The target is an ATP cone domain-containing protein from Eubacteriales.

Target sequence: MEKIIKRDGSIERFSKAKIEDAVYKSTINSENGIDKKLGKEIAKKVEEIFKSKQKVLTVEEIQDLVEVLLMESDRKDVAKHYIEKKELV

Starting nanobody binder, numbered sequentially along the chain: QVQLQESGGGLVQAGGSLRLSCAASGRTSSLSYMGWFRQAPGKEREFVATVLLLFDFTVYADFVKGRFTLSRDNAKNMVYLQMNSLKPEDTAVYYCGASNRFRGVRLGEGYNYWGQGTQVTVSS

All structures and binding effects described here are computed predictions, and none has been measured.

Problem: The starting design is the first incumbent, or best design so far. Its T58, in CDR2, only grazes target E72. Say whether T58D hurts or helps predicted binding.

Solution: It hurts, and no reliable pose emerges. Placing a carboxylate near E72 probably causes repulsion. T58 stays.

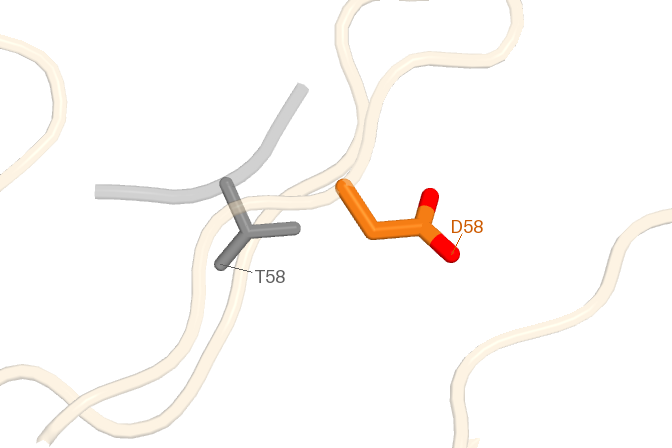
T58D, with no target residue near enough to draw; close-ups show old side chains gray, new ones orange and target residues blue. Only one of the repeated predictions is pictured each time, with dashes for its possible hydrogen bonds; the text follows the consensus of the predictions, so the two can differ.

Problem: Binder R106, in CDR3, rests against target M71. Would swapping the incumbent for the R106F variant improve our hit?

Solution: Yes, a predicted improvement. F106 keeps M71 and adds target E67, V68 and I83. This largely hydrophobic patch likely suits a nonpolar side chain better than a charged one. R106F joins the incumbent.

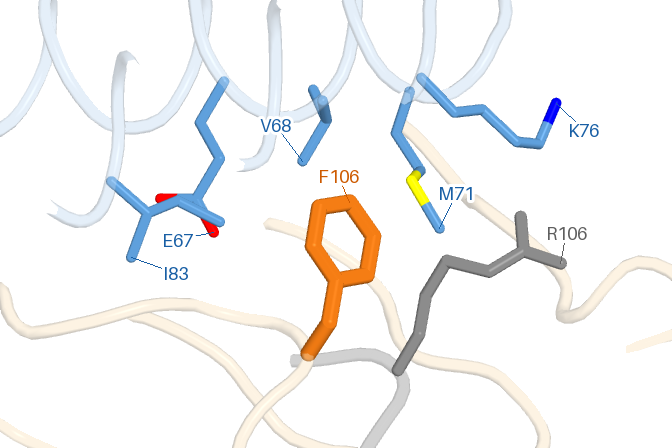
R106F with target E67, V68, M71, K76 and I83.

Problem: Binder F57, in CDR2, lies against target I49, V68, L69 and E72, while binder R103, in CDR3, hydrogen-bonds to the backbone of target K86. Does combining F57Y and R103S reduce affinity?

Solution: No, predicted affinity seems steady. Y57 keeps the ring's contacts and adds a hydrogen bond to E72, while S103 only brushes K86. The gain and loss may cancel. Neither mutation is kept.

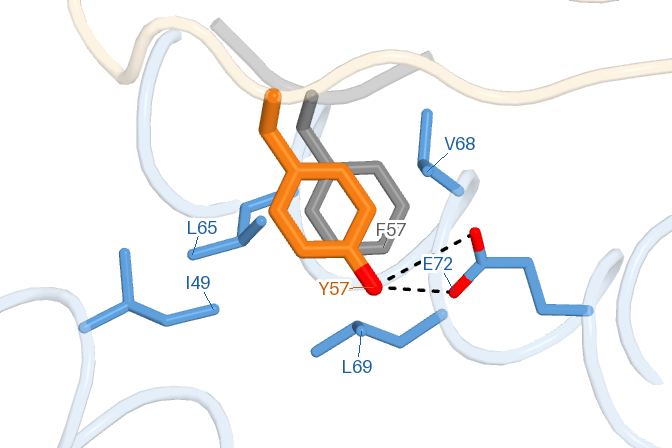
F57Y with target I49, L65, V68, L69 and E72.

Problem: Binder G104, in CDR3, lightly touches target E67, I83 and K86. Say whether G104N hurts or helps binding.

Solution: It hurts badly in the prediction, leaving no dependable pose. Glycine's faint contacts do not explain so large a loss. G104 stays.

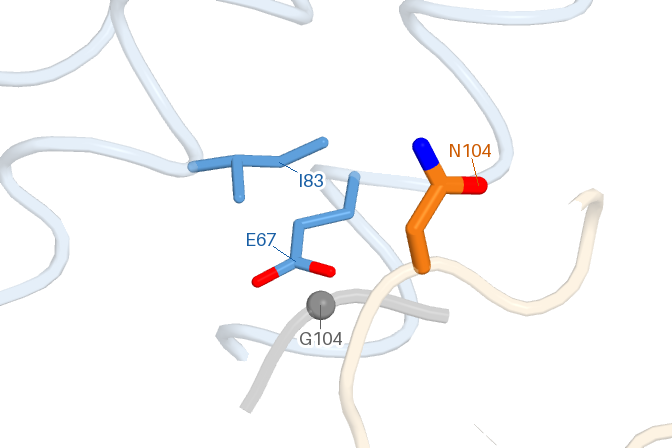
G104N with target E67 and I83.

Problem: Binder L52, in CDR2, sits on a target helix at D64, L65 and V68, and binder G104 skims target E67, I83 and K86. Would a variant with L52I and G104N improve our hit?

Solution: No, a large predicted setback, again without a reliable pose. G104N did as much alone, so this round says little about isoleucine at 52. The incumbent stands.

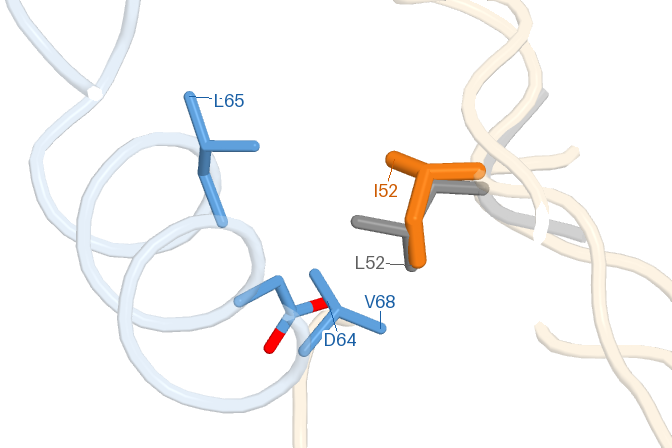
L52I with target D64, L65 and V68.

Problem: Binder Y33, in CDR1, grazes target D64. Binder L54, in CDR2, leans on target E61 and makes a backbone hydrogen bond to target K53. Does pairing Y33A with L54I reduce affinity?

Solution: Yes, predicted affinity decreases. A33 has no lasting contact, I54 keeps E61 but loses the bond to K53, and binder F102 leaves target E60. Either mutation could be responsible, and both are dropped.

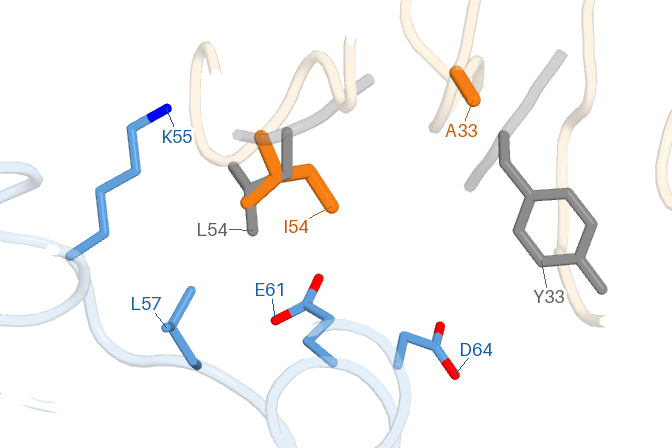
L54I and Y33A with target K55, L57, E61 and D64.

Problem: In the binder's CDR2, F55 covers target I49, K53, L57, E61 and L65, and F57 covers target I49, V68, L69 and E72. Say whether F55V with F57Y hurts or helps binding.

Solution: The pair is predicted to help. V55 keeps L57 and takes over the backbone hydrogen bond to K53 from binder L54. Y57 adds L65 and a hydrogen bond to E72, and binder V105 gains target D64. A smaller residue at 55 may let the tyrosine settle, though this round isolates neither mutation. Both carry forward.

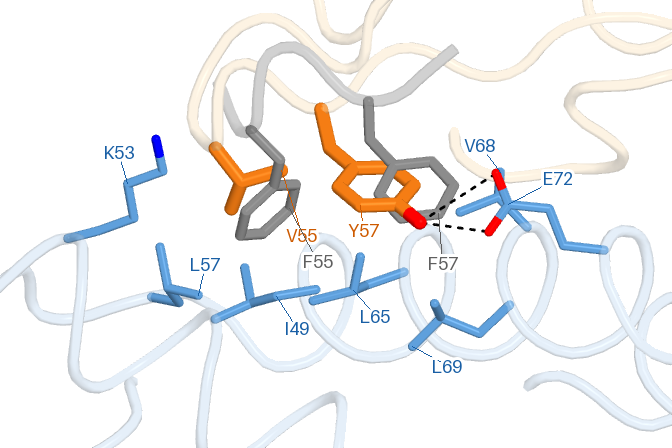
F55V and F57Y with target I49, K53, L57, L65, V68, L69 and E72.

Problem: Binder Y57 now spans target I49, L65, V68, L69 and E72, hydrogen-bonding to the last. Would swapping the incumbent for the Y57S variant improve our hit?

Solution: No, the prediction is a major setback, with no trustworthy pose. Serine offers a hydroxyl but presumably cannot cover the hydrophobic surface beneath the ring. Y57 stays.

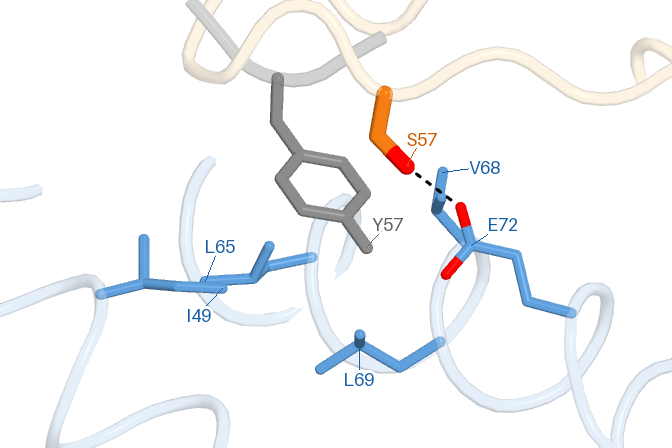
Y57S with target I49, L65, V68, L69 and E72.

Problem: Binder L54 touches target E61 and now makes a backbone hydrogen bond to K55 in a target loop. Does L54N reduce affinity?

Solution: No, predicted affinity increases. N54 keeps those contacts and adds hydrogen bonds to K55 and E61. Nearby, binder D56 gains a salt bridge with target K53, and binder V55 reaches target L65. An amide probably suits these charged neighbors better than a hydrocarbon does. L54N enters the incumbent.

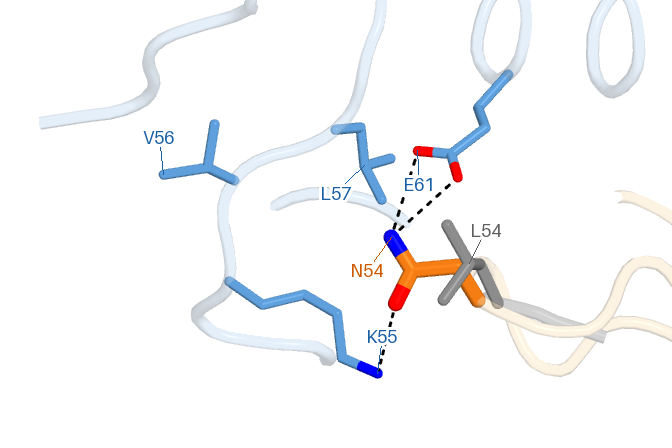
L54N with target K55, V56, L57 and E61.

Problem: Binder F106 presses against target E67, V68 and M71, with a backbone hydrogen bond to E67. Say whether F106L hurts or helps binding.

Solution: Neither, by the prediction. L106 holds the backbone bond and M71 but gives up the other packing, while binder L107 gains target I83. Hydrophobic cover for M71 seems to matter more than a ring. F106 remains.

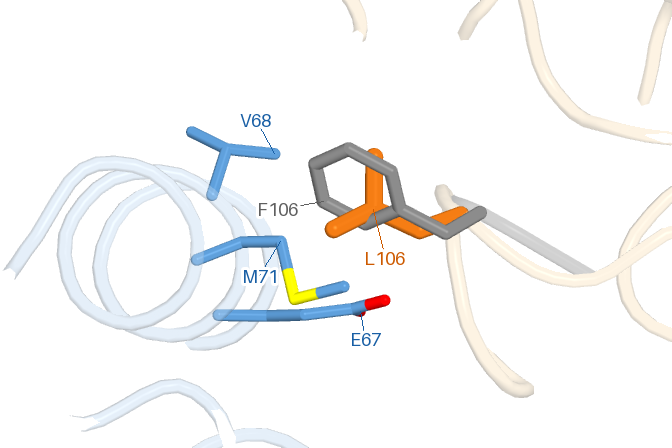
F106L with target E67, V68 and M71.

Problem: Binder G104 still makes only glancing contact with target E67, I83 and K86. Would the G104D variant improve our hit?

Solution: No, a severe predicted setback. D104 finds no stable partner, and binder Y33 loses its packing on target D64. Repulsion from E67 may contribute, but neutral asparagine also fared badly, so charge is unlikely to be the whole reason. The mutation is dropped.

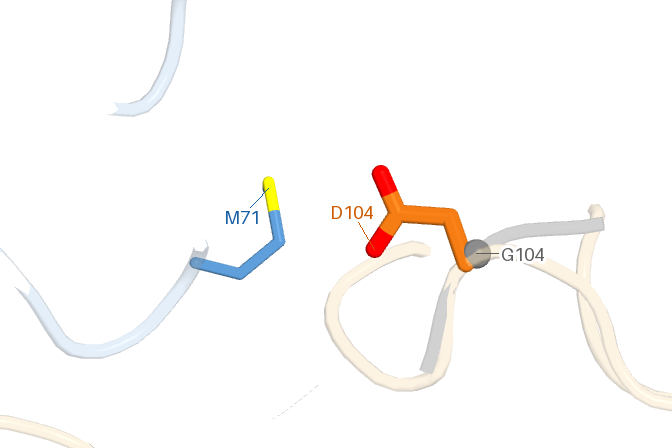
G104D with target M71, the old binder overlaid on the new pose.

Problem: Binder D56, in CDR2, holds target K53 by a salt bridge and a backbone hydrogen bond. Binder L107, in CDR3, brushes target I83. Does D56G together with L107F reduce affinity?

Solution: No, computed affinity holds roughly level. G56 keeps only the backbone bond, while F107 sits more fully on I83. Added packing may offset the lost bridge, or both may matter little. The incumbent is unchanged.

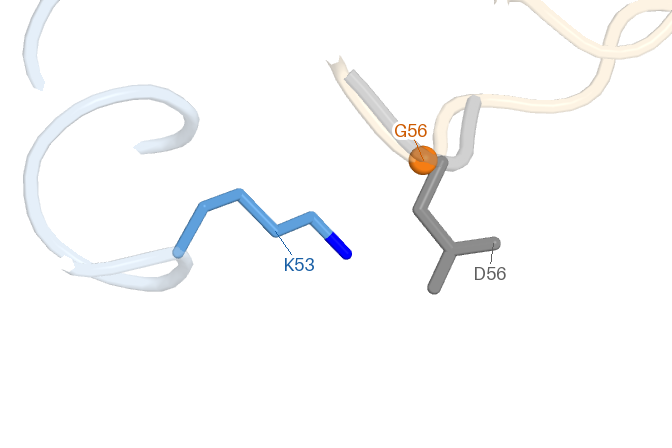
D56G with target K53.

Problem: Binder G104 lies just within reach of target E67, I83 and K86, and binder L107 just reaches I83. Say whether G104R with L107Q hurts or helps binding.

Solution: They help, as modelled. R104 makes a backbone hydrogen bond to E67 and lies against I83, while Q107 has no lasting contact. Binder R103 gains a hydrogen bond to the backbone of target K85, though binder Y33 again loses packing on target D64. Arginine's reach and positive charge may suit this acidic helix where asparagine and aspartate did not, but the credit belongs to the pair. Both are kept.

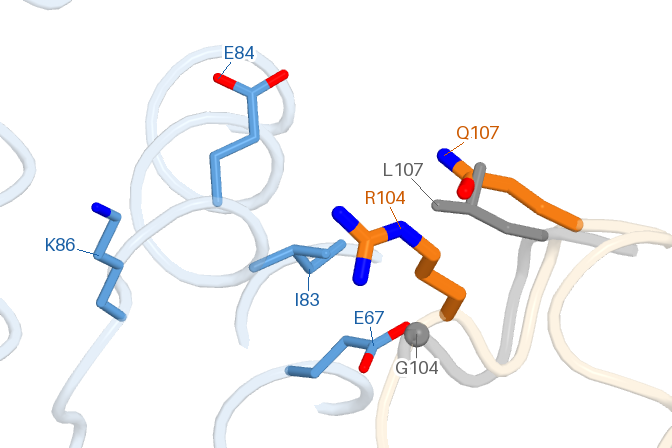
G104R and L107Q with target E67, I83, E84 and K86.

Problem: Binder Y33 makes only slight contact with target D64. Would swapping the incumbent for the Y33A variant improve our hit?

Solution: No, a predicted setback. A33 has no stable contact, and binder F102 gains target E61. The contacts do not account for the decline; perhaps tyrosine supports the binder's own loops. Y33 stays.

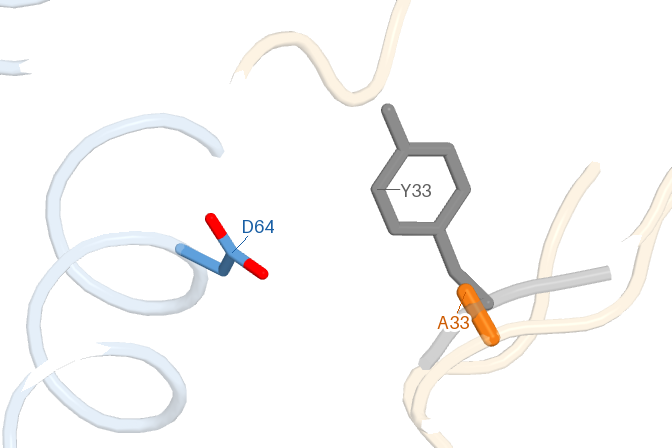
Y33A with target D64.

Problem: Binder L52 rests on target D64, L65 and V68. Binder Y57 covers target I49, L65, V68 and L69 and hydrogen-bonds to target E72. Does L52G plus Y57V reduce affinity?

Solution: Yes, predicted affinity falls sharply, and no credible pose remains. Shrinking both side chains likely strips the cover from L65 and V68, though their shares cannot be separated. Neither is adopted.

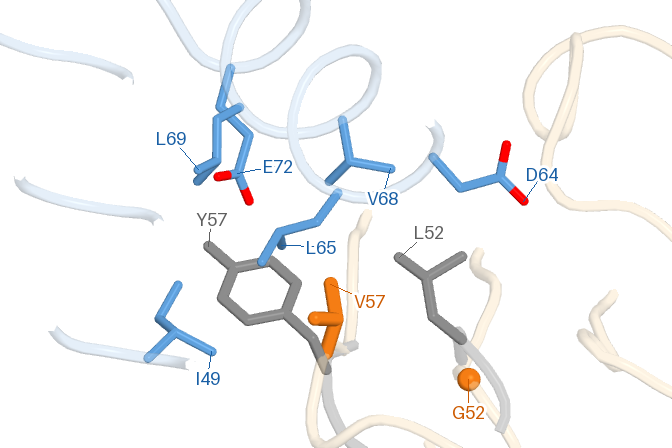
L52G and Y57V with target I49, D64, L65, V68, L69 and E72, the variant overlaid on the earlier pose.

Problem: Binder Y57 spreads over target I49, L65, V68 and L69 and bonds to target E72, which binder T58 grazes. Say whether Y57M with T58V hurts or helps binding.

Solution: They are predicted to hurt greatly. M57 touches only V68, and V58 has no lasting contact. Binder V55 moves toward target I49 and K53, while binder D56 loses its backbone bond to K53. Flexible methionine probably cannot replace the broad ring, though T58V may contribute. The incumbent holds.

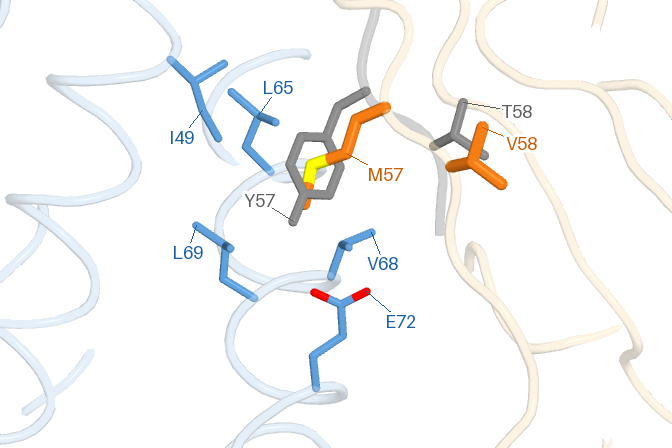
Y57M and T58V with target I49, L65, V68, L69 and E72.

Problem: Binder Y33 skims target D64, and binder F102, in CDR3, lies on target E60 and D64. Would a variant with Y33E and F102Y improve our hit?

Solution: No, a large predicted setback. The pose shifts, E33 has no stable partner, and Y102 only brushes target R7 and E60. Binder D56 loses its salt bridge to target K53, and binder R103 its backbone bond to D64. Losing Y33 or adding an acid near D64 may be the cause, but F102Y could share the blame. Both are dropped.

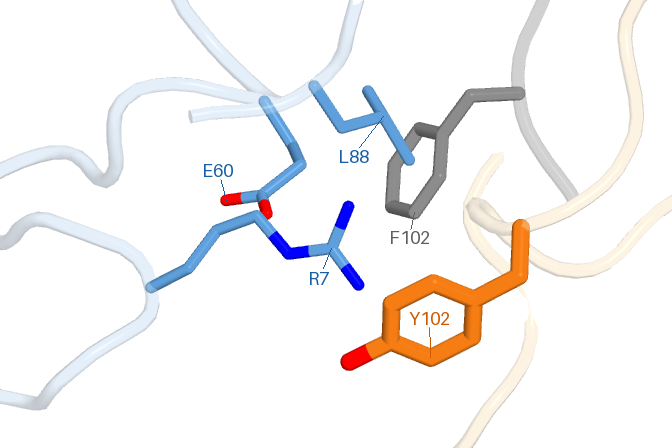
F102Y with target R7, E60 and L88, the old binder overlaid on the new pose.

The best design is the incumbent from round 13, carrying L54N, F55V, F57Y, G104R, R106F and L107Q. It is predicted to bind far better than the start, with a confidently modelled interface.

Final sequence: QVQLQESGGGLVQAGGSLRLSCAASGRTSSLSYMGWFRQAPGKEREFVATVLLNVDYTVYADFVKGRFTLSRDNAKNMVYLQMNSLKPEDTAVYYCGASNRFRRVFQGEGYNYWGQGTQVTVSS

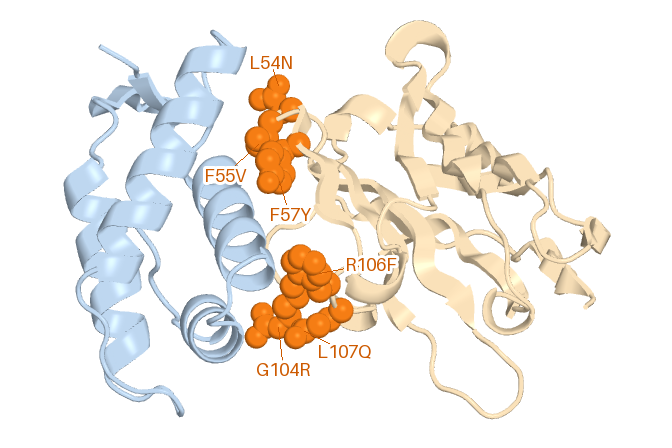
The final complex, target pale blue and binder pale orange, with side chains that differ from the start as orange spheres.

The predictions favor a binder that covers the target's helical hydrophobic patch of I49, L65, V68, L69 and M71. On the binder, that means an aromatic ring at 57, where tyrosine also bonds to target E72, and phenylalanine or leucine at 106, with L52, V55, V59 and V105 completing the cover.

Around that patch, they favor polar partners. Binder N54 bonds to target K55 and E61, and the backbone of binder residues 103 to 105 bonds to target D64 and E67, with arginine at 104 favored alongside Q107. Binder F102 rests on target E60 and D64. Binder D56 and framework D62 form salt bridges with target K53 and K76, though the first may be dispensable and the second was never tested.

The predictions argue against giving up the binder's ring at 57 or its Y33, placing asparagine at 104, or putting aspartate at 58 or 104, close to the target's glutamates.